Biochemist: The target is L-threonylcarbamoyladenylate synthase from unclassified Candidatus Saccharibacteria.

Target sequence: MNDAFTEITDALVNKGIAVVRTDTIYGIIALASRQRAVEKVYAAKRRDPSKQCIILIPGSGSVREHSATIAKYSAPDQPPTSIIVPATNEHEWLLRGGNTIAYRVVRDEFLKKVVQAVGPVIAPSANPEGLPPARTIEEAKAYFGDMVDAYIDGGEVPTDVQASRIIEVHPDGSVTVIRS

Starting binder: DDDDDDDGGTPERRFRRALRRLRRRFRTLLRIYRRNPGQRRAIRRIFERTIEEERRRYEEEVDNQ

Computed backbone of the complex, before any changes:
């Protein structure tokens, strides 16, 4: 546990990108505040540069302008949910030309401590674009090889586990379900 | 994970389209790792598993019609 914490925080702070199991599936992650690290994730995934990534935060208070909305849809009795809200002052390398942004509150205790210590991270699924998400760290290594600075083994994700639900909450409070 | 377009067409057409996309993407990945036999073998195993899962989804969809 402590060795994994040191390894992932060193990778995120000092090197660039990591693969770790999240509340749902494995993610390939970088500090949201570090443009070069974010771009390493896009390169590794071969991701469309216009597609945004979900940002993991340690709690709804991390996004002051939308804290009540994020708290409402992140309550423990909800499934893991990524919440799209109107952008305010986020970096352009996160917005990628868009006017909204997606947040998810981390529930996994290990990853929450990591994000509390180093800051919010982007966390798209651990797979090249259009391929299935890695279910094991071995599959993630097969996909990404030495492009990733740390691989944190969280075991096998069962075949029936899906990525998070995605909803959009509009300025008037109405909700659009993007992915259930 | 975000190429799940609203797909018109039959289950068979969607299945064949998914297979073509998967073959192209895995071929690209194998080309990237052309000098790493161990990694290429691991990628091929993921490809085989993925194709089998797509076939099962197709068969389940047909069985429910």
């Amino acid at each position: 546990m402590n060795d994994a914490f040191t390894e992932i925080t060193d990778a995120l702070v000092n090197k660039g990108i990591a693969v770790v199991r999240t509340d749902t599936i494995y993610g390939i992650i970088a500090l949201a505040s570090r443009q070069r690290a974010v771009e390493k994730v896009y390169a590794a995934k071969r991701r469309d540069p216009s597609k945004q990534c979900i940002i993991l935060i340690p709690g709804s208070g991390s996004v002051r302008e939308h804290s009540a909305t994020i708290a409402k849809y992140s309550a423990p009795d909800q499934p893991p949910t990524s919440i799209i809200v109107p952008a305010t002052n986020e970096h352009e390398w996160l917005l990628r030309g868009g006017n909204t942004i997606a947040y998810r509150v981390v529930r996994d205790e290990f990853l929450k401590k990591v994000v509390q210590a180093v800051g919010p991270v982007i966390a798209p699924s651990a797979n090249p674009e259009g391929l299935p998400p890695a279910r094991t760290i071995e599959e993630a290594k097969a996909y990404f090889g030495d492009m990733v600075d740390a691989y944190i083994d969280g075991g096998e994700v069962p075949t029936d586990v899906q990525a998070s639900r995605i909803i959009e909450v509009h300025p008037d409070g109405s909700v659009t379900v993007i992915r259930s | 994970d975000d190429d799940d377009d609203d797909d018109g067409g039959t289950p068979e057409r969607r299945f064949r389209r998914a297979l073509r996309r998967l073959r192209r993407r895995f071929r690209t990945l194998l080309r990237i790792y052309r000098r790493n036999p161990g990694q290429r073998r691991a990628i091929r195993r993921i490809f085989e598993r993925t194709i089998e899962e797509e076939r099962r989804r197709y068969e389940e969809e047909v069985d429910n019609q």

Structural biologist: Every structure and outcome here is computed, and none rests on a binding measurement.

Biochemist: How do the binder substitutions R49Y and E53G affect the predicted favourability of binding?

Structural biologist: It goes down. Both remove charges from helix 2, and glycine tends to loosen helices. However, neither design docks convincingly, so contacts cannot explain the drop. The starting binder remains the template, the best design so far.

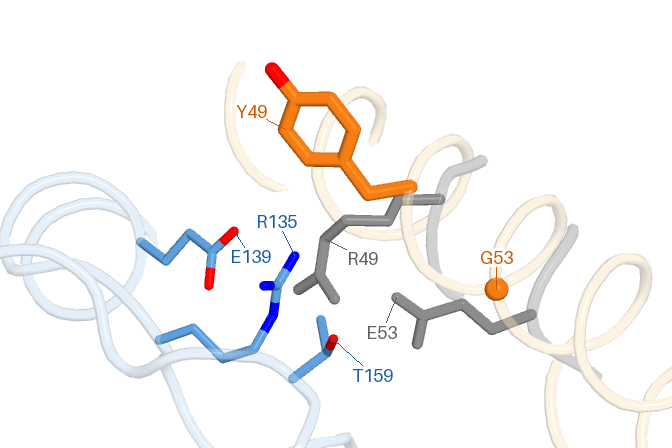
R49Y and E53G near target R135, E139 and T159, with old side chains gray, new ones orange and target residues blue. Here and below, any dashes link polar atoms that lie close in one sampled model; the text goes by what most predictions agree on, which may be fewer bonds.

Biochemist: Sort F15Y with R57K into a predicted bin: stronger binder, weaker binder or no change.

Structural biologist: Stronger binder, and our new template. It now settles into a credible pose, though neither Y15 in helix 1 nor K57 in helix 2 consistently touches the target, so the cause is unclear.

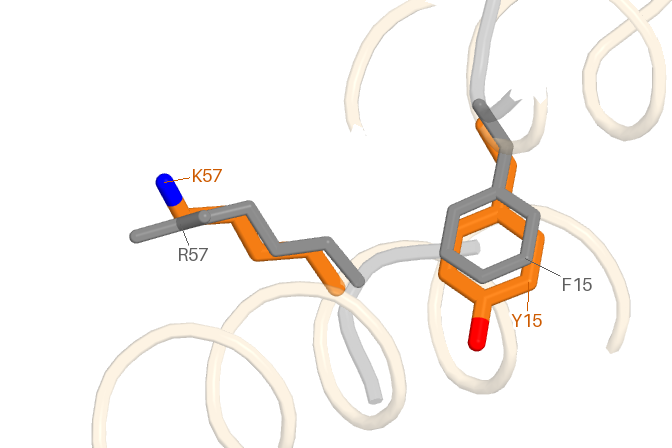
F15Y and R57K, with no target residue close enough to draw.

Biochemist: Do P11E, L30R and I46Q together weaken or strengthen the modelled grip?

Structural biologist: They weaken it greatly, so the template stays. Binder P11 and L30 lie outside the interface, but I46 in helix 2 rests against target E139 and Y143. The candidate has no reliable pose. Polar glutamine may suit that aromatic surface poorly, although any of the three could be responsible.

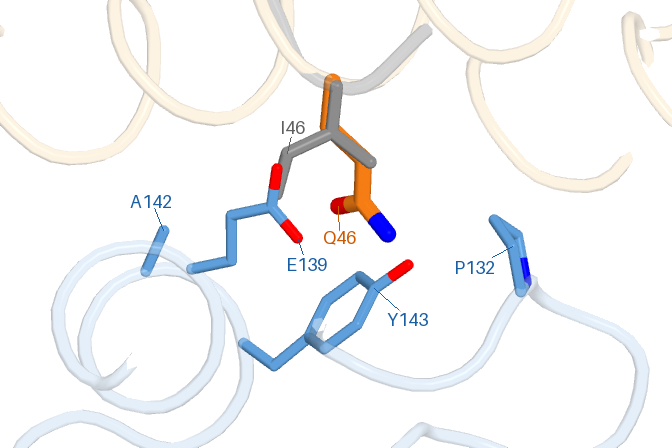
I46Q overlaid on the template's pose, near target P132, E139, A142 and Y143.

Biochemist: Would the I32F candidate be expected to bind weaker than the template, or stronger?

Structural biologist: Stronger, most likely, and we keep it. In helix 1, isoleucine leans on target R46, whereas phenylalanine only grazes R46 and M147. The larger ring may help by reaching that nonpolar methionine, but such light contact is a thin explanation.

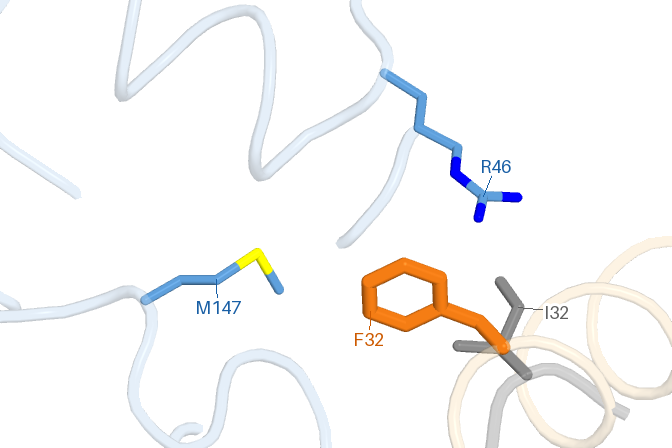
I32F beside target R46 and M147.

Biochemist: What happens to the computed favourability with L29M and Y33V, both in helix 1?

Structural biologist: It goes up, and both carry forward. Binder L29 touches target P128 and Y143, while M29 touches L131 and Y143. V33 gives up tyrosine's contact and backbone hydrogen bond with target Y143. Binder I43 now reaches Y143, and binder Q39 loses its hydrogen bond to target K141's backbone. Better nonpolar packing may outweigh the lost bonds.

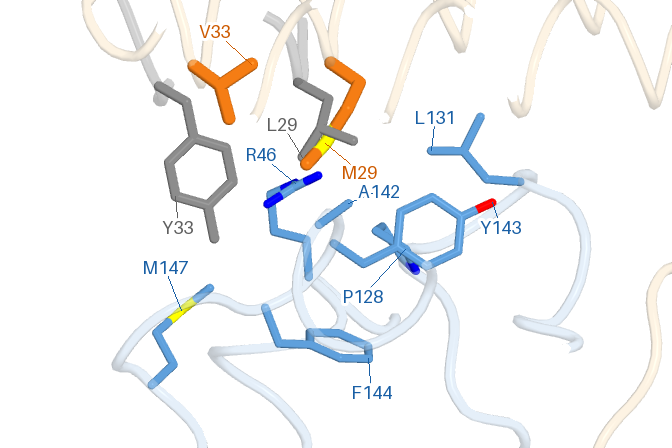
L29M and Y33V near target P128, L131 and Y143.

Biochemist: Which predicted bin takes D2Y with F26M?

Structural biologist: Much weaker binder, so neither is kept. In the template, D2 in the binder's tail forms a salt bridge with target R47, and F26 in helix 1 covers target L131 and P132. The candidate no longer docks convincingly. Losing the charge, the ring or both could account for that.

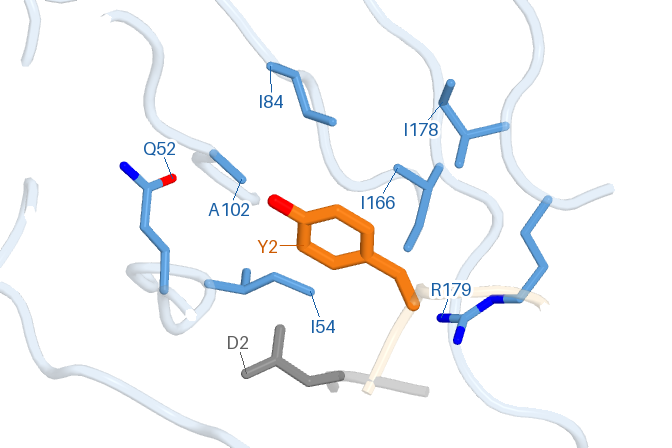
D2Y overlaid on the template's pose, near target Q52, I54, I166 and R179.

Biochemist: What do A18K, L19V and R31E do to the predicted grip?

Structural biologist: They strengthen it and join the template. None of these helix 1 positions holds a contact with the target before or after, so the interface offers no explanation.

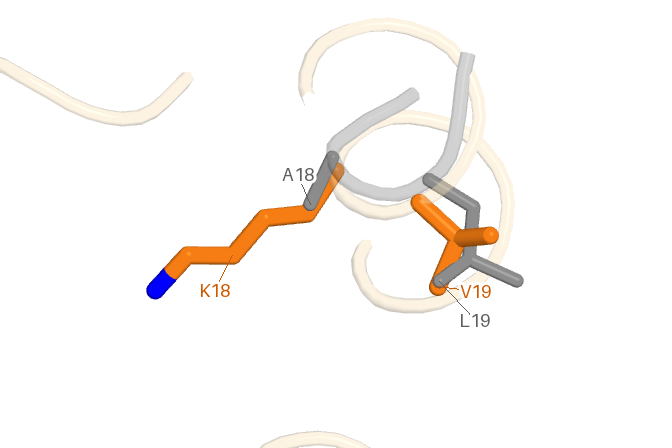
A18K and L19V, with no target residue within drawing range.

Biochemist: Should D3W with F26L bind weaker or stronger in the model?

Structural biologist: Far weaker, most likely, and the template stands. Binder position 3 stays unengaged, while L26 loses phenylalanine's hold on target L131 and P132. Binder L22 and I46 pick up P132 and F32 meets target R46, but binder I43 leaves target Y143. Leucine may be a poor replacement for the broad ring, though D3W could contribute.

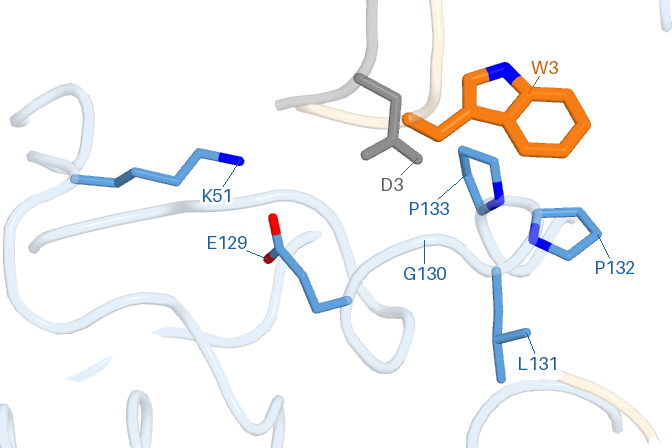
D3W near target K51, E129, G130 and L131.

Biochemist: How does predicted favourability respond to T28E and N36S?

Structural biologist: It rises, and both are retained. Position 28 is in helix 1 and position 36 in the loop between the helices. Neither old nor new side chains engage the target, so any benefit is presumably indirect.

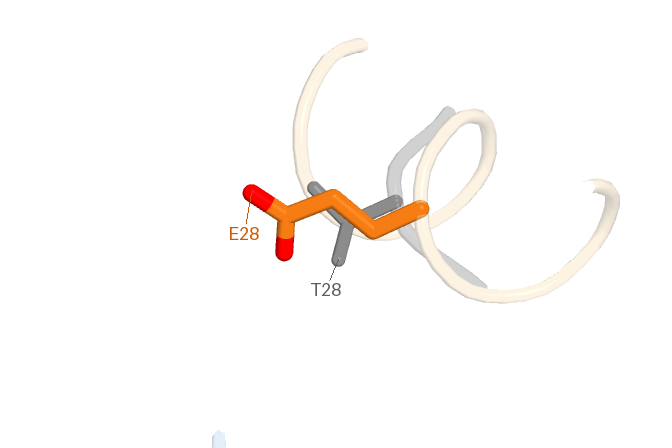
T28E, with no target residue near enough to show.

Biochemist: Where do the predictions sort P37G, I46L and Y58F: stronger, weaker or unchanged?

Structural biologist: Much weaker, so we drop them. All lie in helix 2, with positions 37 and 58 off the interface. L46 still meets target E139 and Y143, but binder R25 loses target G130, and binder R49 no longer lies against target R135. Leucine's different branching or a floppier helix start could be the cause.

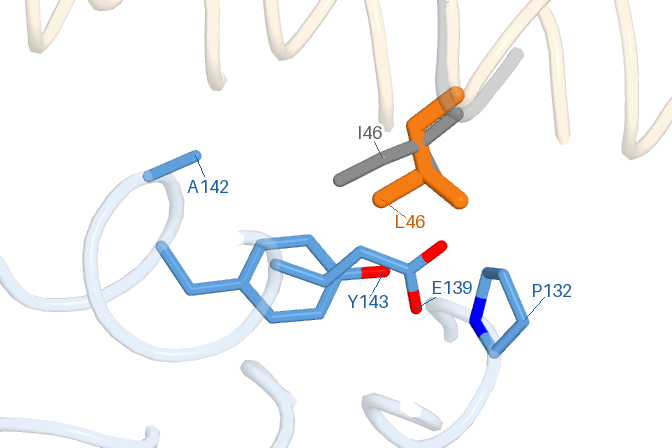
I46L among target P132, E139, A142 and Y143.

Biochemist: Do I43Y and R49Q loosen or tighten the computed grip?

Structural biologist: They loosen it sharply, leaving the template unchanged. Binder Y43 keeps isoleucine's contacts with target A142 and Y143 and adds a hydrogen bond to the latter's backbone. Q49 hydrogen-bonds to target R135, removing a like-charge pairing but sacrificing arginine's salt bridge with target E139. Binder M29 loses target Y143, and binder R25 moves from target G130 to E129's backbone, near the like-charged R46. The new bonds seem not to repay the lost bridge and packing.

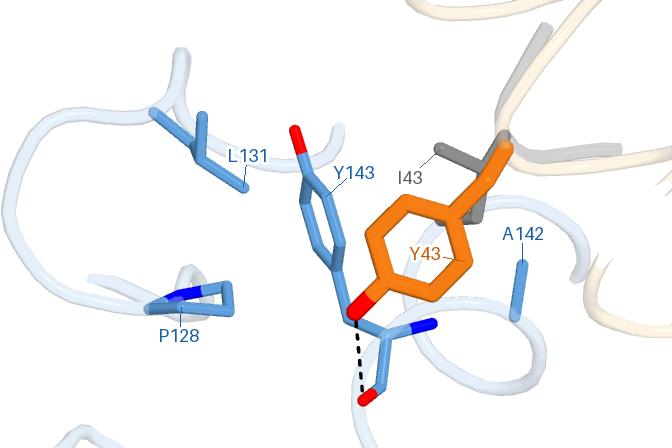
I43Y near target P128, L131, A142 and Y143.

Biochemist: Would F26M with M29F be predicted to bind weaker or stronger?

Structural biologist: Weaker, most likely, so the template holds. Binder F29 meets target P128, L131 and Y143, as methionine does in this template, but M26 merely brushes L131 and loses P132. The pose shifts: binder L22 reaches P132 and R35 bonds to the target backbone, while R25 and Q39 lose contacts. A ring at 29 apparently cannot replace one at 26.

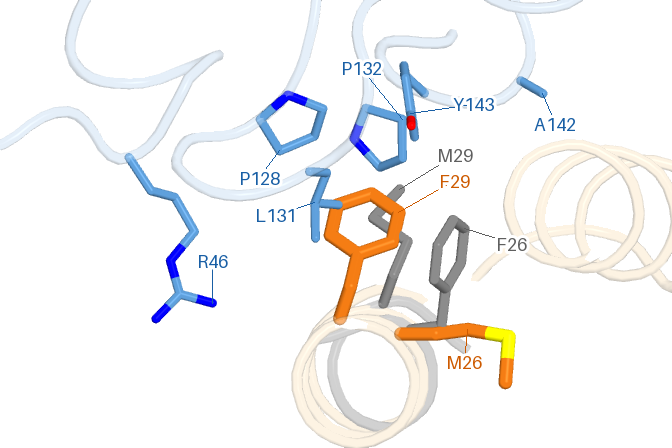
M29F and F26M near target P128, L131, P132 and Y143.

Biochemist: How is modelled favourability affected by I46T and R49W?

Structural biologist: It falls steeply, and neither is adopted. The smaller, polar T46 scarcely reaches target E139 and Y143. Binder W49 lies against target R135 and T159 but cannot form a salt bridge with E139, and binder E53 loses its bridge to R135. Thinner packing and lost charge pairs probably both matter.

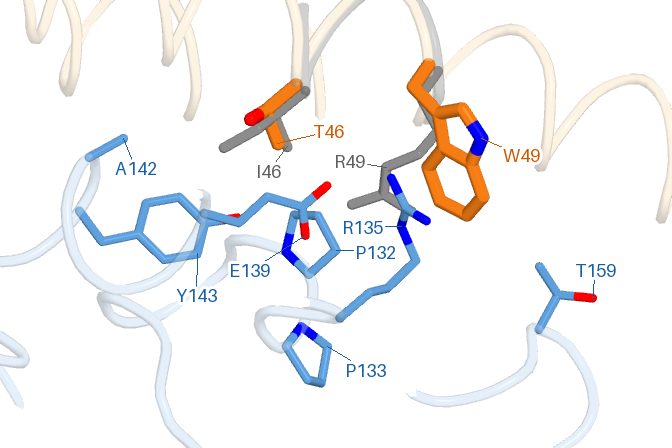
R49W and I46T near target R135, E139, Y143 and T159.

Biochemist: Which predicted bin fits Q39A with F47Q?

Structural biologist: Stronger binder, and it becomes the template. In helix 2, Q39 hydrogen-bonds to the backbone of target A142, whereas A39 nestles against that residue. Binder position 47 has no lasting target contact either way. A small side chain at 39 may allow a closer fit, but F47Q could share the credit.

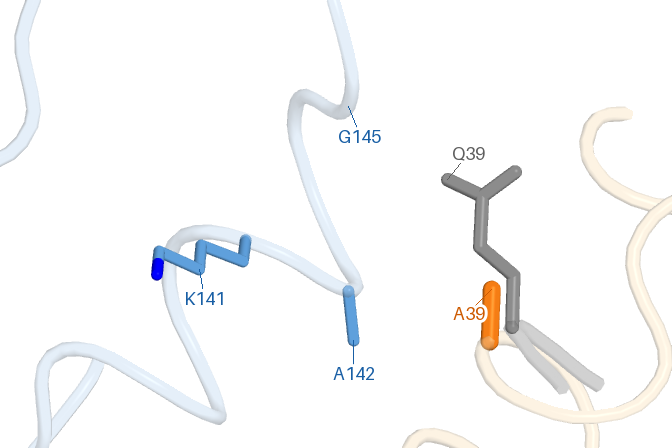
Q39A beside target K141, A142 and G145.

Biochemist: What is the expected effect of L22I, F26Y and A39I on the grip?

Structural biologist: It weakens greatly, so the template stays. There, binder L22 skims target G130, F26 covers target L131 and P132, and A39 abuts target A142. The candidate has no trustworthy pose. A hydroxyl on a nonpolar patch or crowding at 39 are plausible causes, neither tested alone.

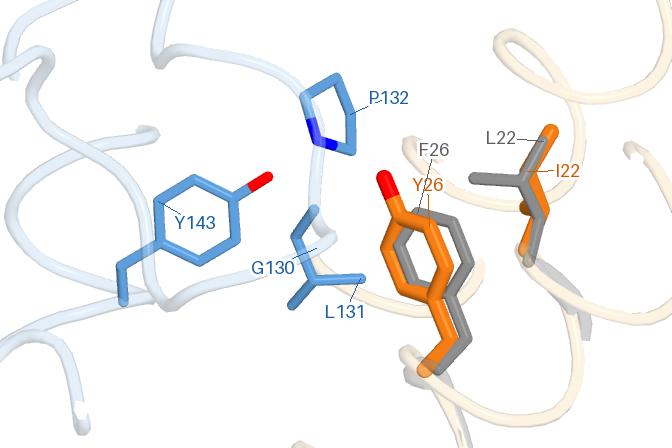
F26Y and L22I overlaid on the template's pose, near target G130, L131, P132 and Y143.

Biochemist: Would R25H with E53D bind weaker or stronger, by prediction?

Structural biologist: Probably neither; they are roughly equal, and the template remains. Binder H25 keeps arginine's contact with target L131 and adds G130, while the shorter D53 loses the salt bridge to target R135. The effects may cancel, or both may be small.

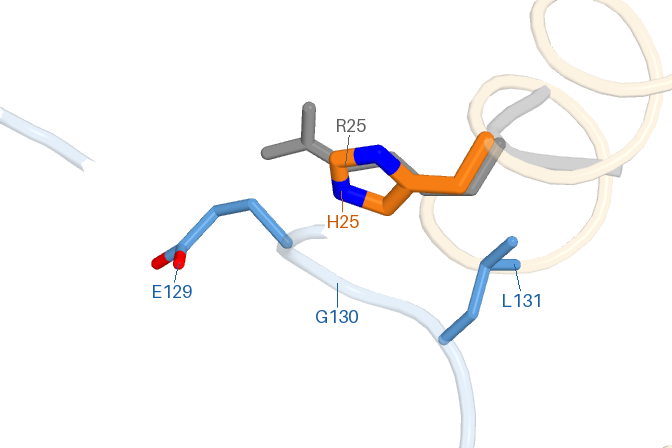
R25H beside target E129, G130 and L131.

Biochemist: Which design comes out best overall?

Structural biologist: The template carrying F15Y, A18K, L19V, T28E, L29M, R31E, I32F, Y33V, N36S, Q39A, F47Q and R57K. It docks confidently and is predicted to bind far better than the start.

Final binder: DDDDDDDGGTPERRYRRKVRRLRRRFREMLEFVRRSPGARRAIRRIQERTIEEERRKYEEEVDNQ

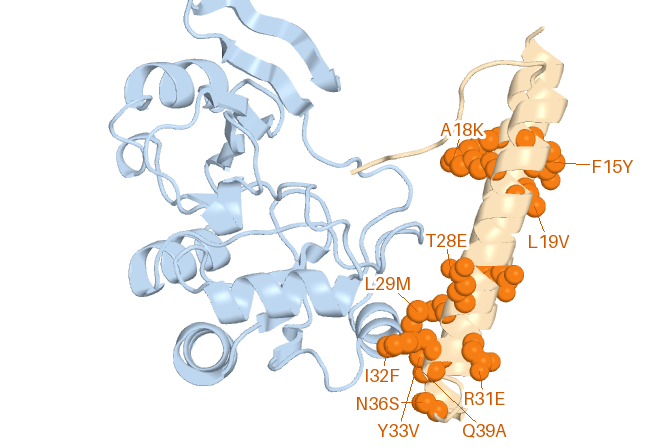
The final complex, with the target pale blue, the binder pale orange and side chains that differ from the start as orange spheres.

Biochemist: What does this target want from a binder?

Structural biologist: The predictions favor nonpolar coverage of target L131, P132, A142 and Y143. Helix 1 supplies phenylalanine at 26, flexible methionine at 29 and phenylalanine at 32, which reaches target M147, with R25 alongside target L131. Helix 2 supplies small alanine at 39, branched isoleucines at 43 and 46, and T50 against target P132. Binder R49 and E53 pair with target E139 and R135 respectively, though the E53 bridge may be dispensable.

They disfavor replacing binder F26, I46 or R49, since every candidate doing so fares worse, and extra hydrogen bonds do not reliably make up for lost packing. Those substitutions always come with others, so each position's importance remains an inference.